A nanobody against a cyanobacterial STAS/SEC14 domain-containing protein

The surface covered by this nanobody was largely helical, with glutamates set among small and aliphatic side chains. It belonged to a STAS/SEC14 domain-containing protein from Cyanophyceae. All structures and binding outcomes described here came from computation, and none was measured.

Target sequence: MLKTFHRGRHLIWYDDILRDTRQLLKVINELSDADLGQFIEGALLVRARRRAPALPSEETALLLEINQGIPTDLRDRYQGLLEKRDEGALTDAEYAELLESNEQIEAIGVKRIEALAELATIRQVPLLKLMEDLGIQSPGVRS

Starting nanobody sequence: QVQLQESGGGLVQAGGSLRLSCAASGNISSILLMGWYRQAPGKEREFVAAITFSGYTSYADSVKGRFTISRDNAKNTVYLQMNSLKPEDTAVYYCASGGRRYWGQGTQVTVSS

The predicted pose of the binder on its target:
Amino acid sequence: MLKTFHRGRHLIWYDDILRDTRQLLKVINELSDADLGQFIEGALLVRARRRAPALPSEETALLLEINQGIPTDLRDRYQGLLEKRDEGALTDAEYAELLESNEQIEAIGVKRIEALAELATIRQVPLLKLMEDLGIQSPGVRS
Amino acid sequence: QVQLQESGGGLVQAGGSLRLSCAASGNISSILLMGWYRQAPGKEREFVAAITFSGYTSYADSVKGRFTISRDNAKNTVYLQMNSLKPEDTAVYYCASGGRRYWGQGTQVTVSS
Repeated sequence: MLKTFHRGRHLIWYDDILRDTRQLLKVINELSDADLGQFIEGALLVRARRRAPALPSEETALLLEINQGIPTDLRDRYQGLLEKRDEGALTDAEYAELLESNEQIEAIGVKRIEALAELATIRQVPLLKLMEDLGIQSPGVRS
Repeated sequence: QVQLQESGGGLVQAGGSLRLSCAASGNISSILLMGWYRQAPGKEREFVAAITFSGYTSYADSVKGRFTISRDNAKNTVYLQMNSLKPEDTAVYYCASGGRRYWGQGTQVTVSS
């Protein structure tokens, strides 16, 4: 979950490293030849999808649903309420808003799973295989 | 375990308009994508339009700009507004859901020239 580089300098989230192009190249340089080959194949598939004239029409809406994020306003408000809770500063009204925001965020996740399941049915593949093919991280371990 | 009921088909002159409806019932909590397909005589069933619960849409190229899909989530009903109809739009129109697991019985649309 949390990755830290302990050096007495900045603590860096591993996913922040992956978003910076120069940092991505440093990570890629550490791959074995086999893993690098797999990465190159994946990158070529991403480029091909971006250059394809269109996705299959019936799947386009599902892919948009799967790739929608949490709305920025909702995410920012939820994070602000969490920070106030951690400071012990929530009012009763803000506590109710925190619960409602959490329910909205969870509902978005449920819709994403439902969209993935419907796409898996259309493609006639298992859901976990579809998630792997799309590069979606399985939840795996943890609570 | 989902039932789909289409309505709104009929006979219309070329250039005219029709609005199809499809109401879903049964185990509808698992229904995200609803859509329309059509089948002309002697042809394979083809995709027309689809809409997700959140309102994302997709259309076949042959109907873009003429057809509009919309959805009322409170009624679990999807609509297809068909404008500028052409004789080649003549077909049985089917509502589908659940990754094409559930189908309605179809409604006939006939466009006369």

Numbering runs sequentially along each chain, without an antibody scheme. At the start, the binder's CDR1 residues L32 and L33 made backbone hydrogen bonds to target E118, while CDR2 lay along the target helix from S57 to Q68. Target E58 accepted a hydrogen bond from framework Y37 and formed a salt bridge with R100 of CDR3. Each design carried replacements in the binder and was compared with its parent, the best design up to that point.

Design 1. With S29K in CDR1 and T57E in CDR2, the nanobody was predicted to bind more weakly than the starting sequence. Binder S29 had only grazed target E114, and binder T57 had only grazed target A61. The variant could not be placed on the target with confidence, and such marginal contacts did not explain why. Neither replacement was kept.

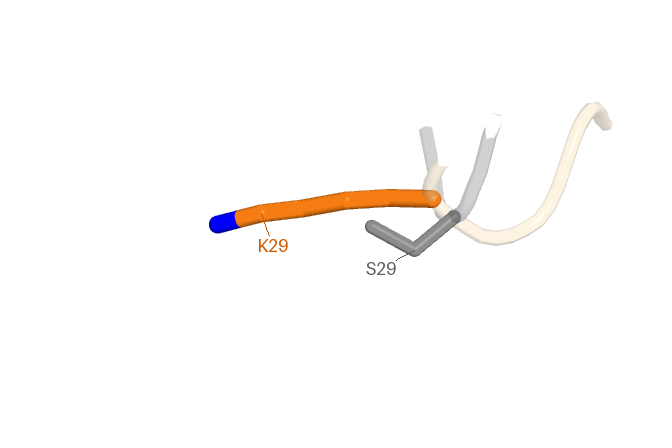
S29K is overlaid on the parent's pose with no target residue near enough to draw; close-ups show old side chains in gray, new ones in orange and target residues in blue. Only one of the repeated predictions is pictured each time, with dashes for its possible hydrogen bonds; some don't hold up in repeat predictions, and the text doesn't count them.

Design 2. Three CDR2 replacements, S54M, Y56K and S58I, gave a poorer predicted binder. Each removed a hydroxyl from a residue that had hydrogen-bonded to the target: S54 to E65 and Q68, Y56 to Q68, and S58 to the backbone of target S57. The Y56 ring had also covered target A61, L64, E65 and Q68. No reliable pose emerged, plausibly because so much changed along one helix.

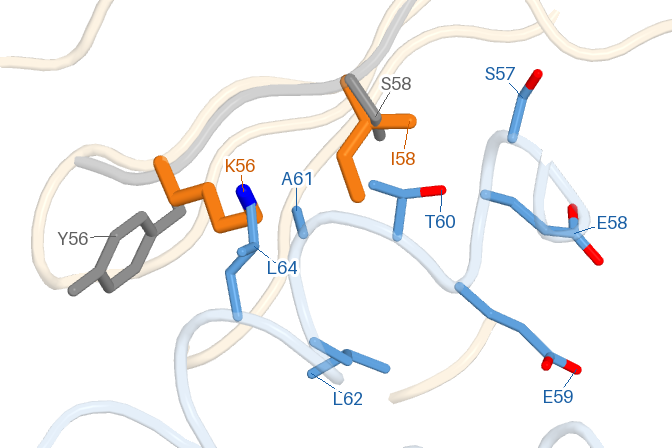
Y56K and S58I are overlaid on the parent's pose near target S57, E58, A61 and L64.

Design 3. S58Y, combined with G99R in CDR3, scored below the parent. Tyrosine retained a hydroxyl but held it much farther out than serine, probably too far to preserve the bond to the backbone of target S57. Arginine added bulk where glycine had skimmed target E118, T121 and I122. The pose was uncertain, and either replacement could have been responsible.

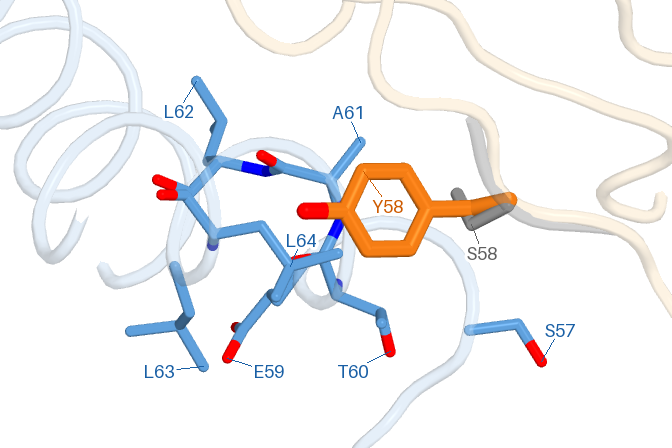
S58Y is overlaid on the parent's pose near target S57, T60 and A61.

Design 4. I28T, L32K and G99L together made the modelled interaction weaker. Binder I28 had no consistent contact and G99 very little, whereas L32 had rested against target E65, E114 and A115. Lysine might seem a natural partner for those glutamates, but no dependable pose supported that pairing. The starting sequence remained the parent.

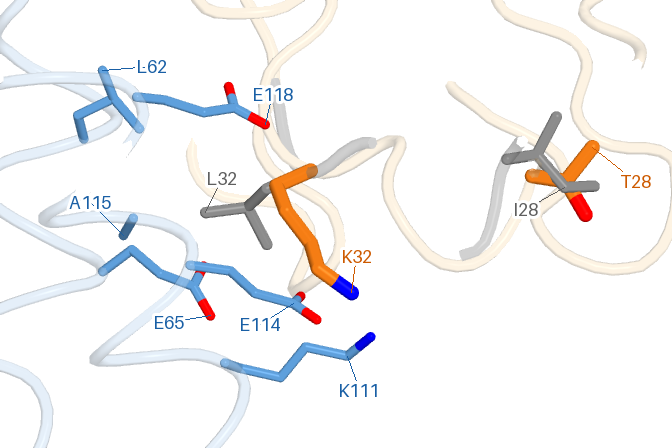
L32K and I28T are overlaid on the parent's pose, with target L62, E65, E114, A115 and E118 drawn.

Design 5. The pair S54N and G98K was predicted to bind more weakly. Asparagine could in principle have taken over the serine's hydrogen bonds to target E65 and Q68, though with a different reach. Lysine replaced a CDR3 glycine that had brushed target E118 and T121, where space or backbone flexibility may have mattered. The binding mode was left unresolved.

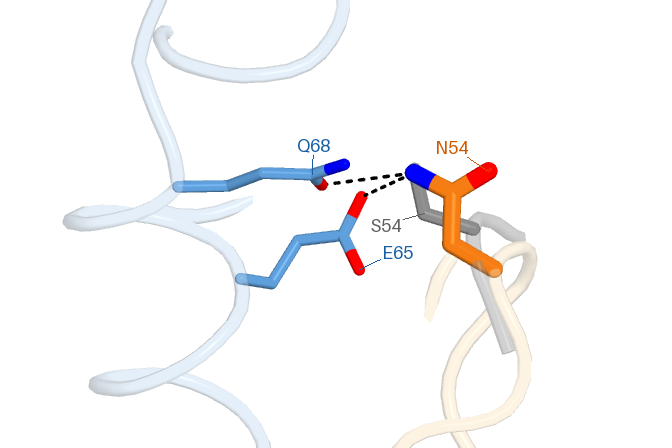
S54N is shown with target E65 and Q68.

Design 6. Y56F, Y59L and G98V yielded a poorer predicted binder. Phenylalanine preserved the ring at binder position 56 but lacked the hydroxyl for bonding to target Q68. Binder Y59 had hardly reached target S57, and valine put a branched side chain in place of the flexible G98. With no trustworthy pose, these effects could not be separated.

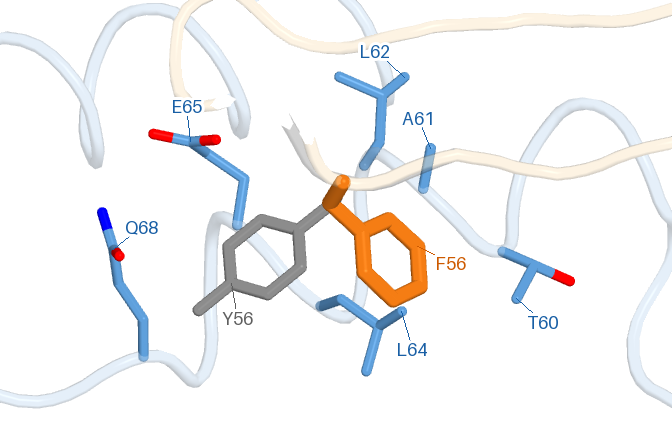
Y56F is overlaid on the parent's pose near target A61, L64, E65 and Q68.

Design 7. Pairing Y56F with S58D also scored below the parent. Besides giving up the tyrosine hydroxyl, it exchanged a serine bonded to the backbone of target S57 for a carboxylate, which normally cannot donate a hydrogen bond. Negative charge near target E58 may have added a penalty, although the variant's placement was too uncertain to tell.

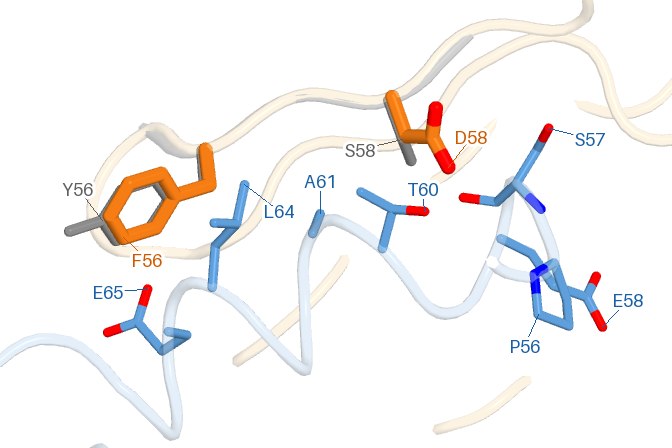
Y56F and S58D are overlaid on the parent's pose near target S57, E58, A61 and L64.

Design 8. With S29K, L32V and R101K, the nanobody was predicted to bind far more tightly. K29 made a backbone hydrogen bond to target K111. V32 kept the leucine's contacts and its backbone bond to target E118, and it also nestled against target L62 and the rest of E118, suggesting that the shorter side chain let CDR1 sit closer. K101 lost the arginine's contact with target T121. Elsewhere, binder Y37 gained packing against target E58, and S54 gained a backbone bond to target E65. The credit could not be divided, and all three replacements passed into the new parent.

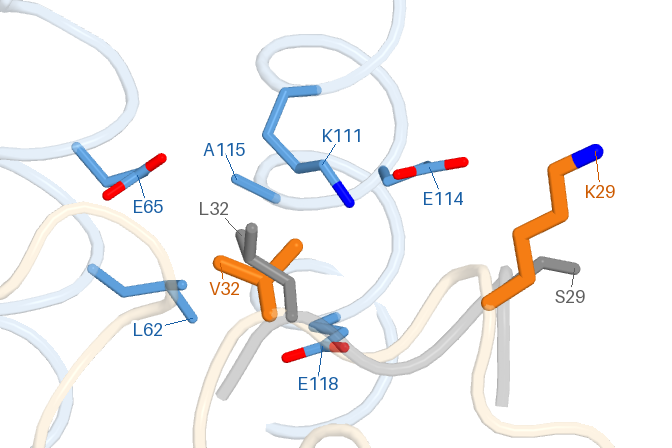
L32V and S29K are shown with target L62, E65, K111, E114, A115 and E118.

Design 9. Y56K, Y59R and G99K made the modelled interaction much weaker. All three added positive charge facing an acidic surface, yet no credible pose resulted. Of the old binder residues, only Y56 had made substantial contact, spreading over target A61, L64, E65 and Q68. A flexible lysine was probably a poor substitute for that flat ring.

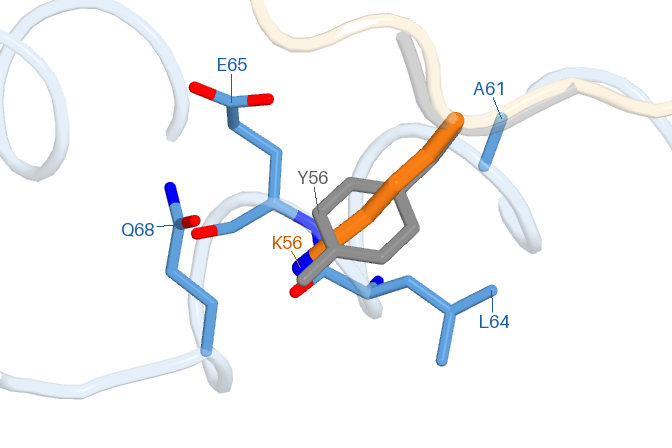
Y56K is overlaid on the parent's pose near target A61, L64, E65 and Q68.

Design 10. The combination of Y56W and G98E scored far below the parent. Tryptophan offered a larger ring that may not have fitted the tyrosine's place on the helix, and glutamate introduced a like charge where glycine had lain near target E118. Both explanations remained inferences, since the complex could not be modelled with confidence.

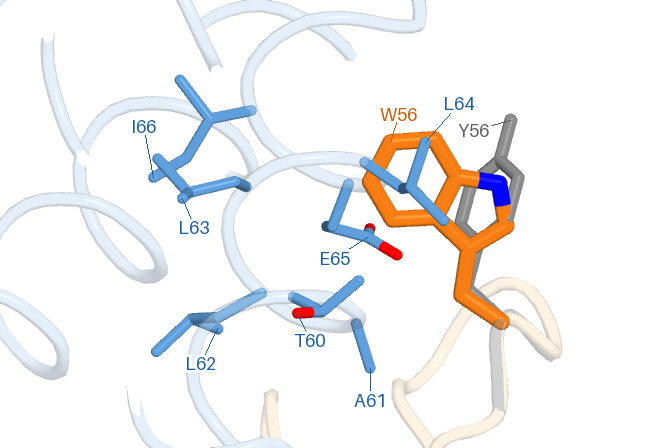
Y56W is overlaid on the parent's pose near target A61, L62, L64 and E65.

Design 11. S54D, Y56F and G98S produced a much poorer predicted binder, with no settled pose. Binder S54 had hydrogen-bonded to target E65 and Q68, and an aspartate there would be expected to repel E65. The lost hydroxyl at position 56 and the lost glycine at 98 could also have contributed. Design 8 stayed the parent.

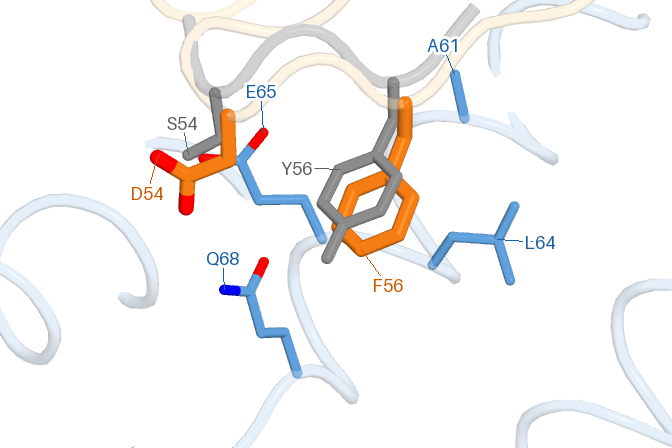
Y56F and S54D are shown with target A61, L64, E65 and Q68.

Design 12. V32N with S54Y was predicted to bind more tightly. N32 no longer leaned on target L62, but it hydrogen-bonded to target E65 and the backbone of K111, while keeping contact with E114 and A115 and the backbone bond to E118. Y54 gave up the serine's side-chain bonds, retained the backbone bond to target E65, and lay across E65, Q68, I108 and K111. Each new residue thus linked the two helical stretches of the site. That apparently outweighed losing the bond from binder K29 to target K111 and the contact of binder S30 with target E114. Both replacements were carried forward, their separate effects unknown.

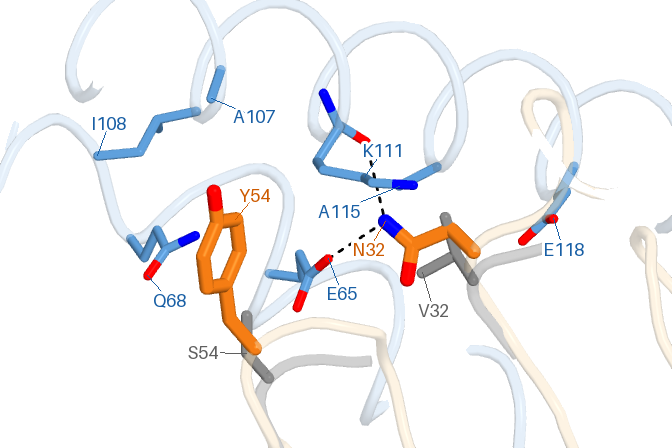
V32N and S54Y are shown with target E65, Q68, I108, K111, A115 and E118.

Design 13. Y56W and G99L scored far below this new parent. Binder Y56 had been lying against target L64, E65 and Q68 and hydrogen-bonding to Q68, an arrangement an indole would struggle to copy. Leucine may also have crowded the space between binder position 99 and target E118, T121 and I122. No convincing pose was found.

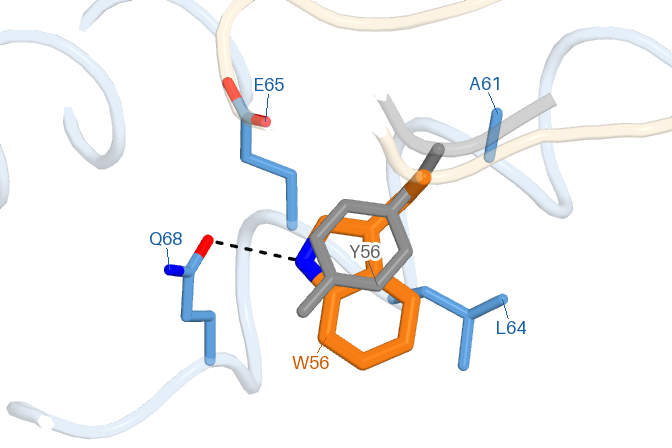
Y56W is shown with target A61, L64, E65 and Q68.

Design 14. With K29E and S58R, the modelled interaction got weaker. Binder E29, like the lysine before it, made only glancing contact with target K111 and E114. R58 stretched across target S57, T60 and A61 but lost the serine's hydrogen bond to the S57 backbone. Broader contact may not have repaid that loss, though the charge reversal at 29 could also have mattered. Neither replacement was kept.

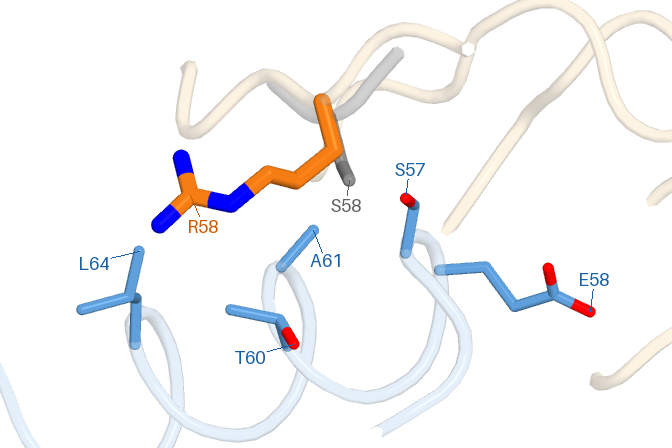
S58R is shown with target S57, E58, T60, A61 and L64.

Design 15. N32P and Y56S gave a far poorer predicted binder. Proline has neither a side-chain amide nor a backbone NH, so it was unlikely to sustain the bonds from N32 to target E65, K111 and E118. Serine removed the ring that had covered target L64, E65 and Q68. Two well-connected positions changed at once, and the pose became unreliable.

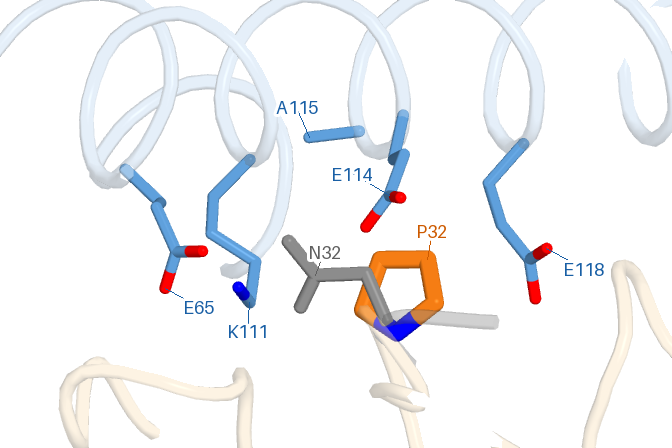
N32P is shown with target E65, K111, E114, A115 and E118.

Design 16. The variant carrying Y54D and G99L was predicted to bind much more weakly and could not be confidently positioned. Aspartate removed the ring spanning target E65, Q68, I108 and K111 and put negative charge beside E65. Leucine again displaced the CDR3 glycine, so the loss could not be assigned to position 54 alone.

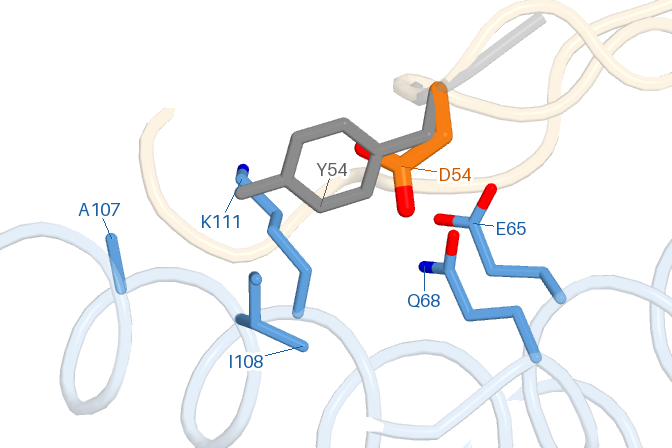
Y54D is overlaid on the parent's pose near target E65, Q68, I108 and K111.

Design 12 was the best overall, differing from the start by S29K, L32N, S54Y and R101K. It was a far better predicted binder than the starting nanobody, with moderate confidence in its modelled interface.

Final nanobody sequence: QVQLQESGGGLVQAGGSLRLSCAASGNIKSINLMGWYRQAPGKEREFVAAITFYGYTSYADSVKGRFTISRDNAKNTVYLQMNSLKPEDTAVYYCASGGRKYWGQGTQVTVSS

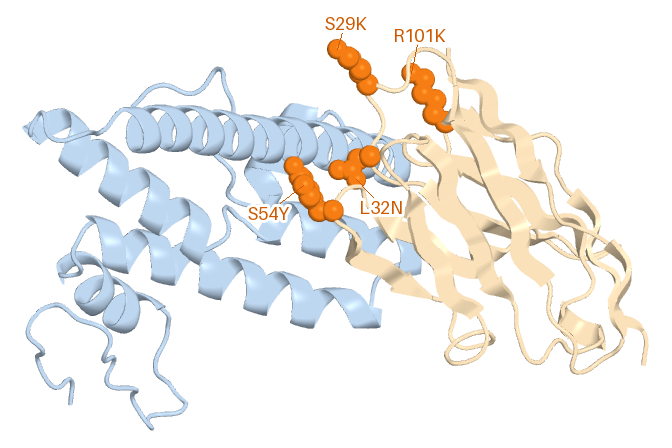
The whole final complex is shown with the target in pale blue, the binder in pale orange and the side chains that differ from the start as orange spheres.

For this target, the predictions favored a binder that met the glutamates with hydrogen bonds and covered the neighboring helical surface with rings. Target E58 was held by binder Y37 and R100, with L33, F47 and A50 around it; none of these was varied. Target E65 took bonds from binder N32, T52 and the backbone of Y54, and target E118 from the backbone at 32 and 33. The preferred side chains were a compact one at 32, with asparagine in the best design, tyrosine at 54 to reach target I108 and K111, tyrosine at 56 to combine packing with a bond to target Q68, and serine at 58 for the backbone of target S57.

The predictions disfavored aspartate at binder position 54, lysine or proline at 32, and every design that altered Y56, S58, G98 or G99. Extra positive charge was no dependable route to this acidic surface. Because replacements always came in groups, these preferences were inferred from combinations.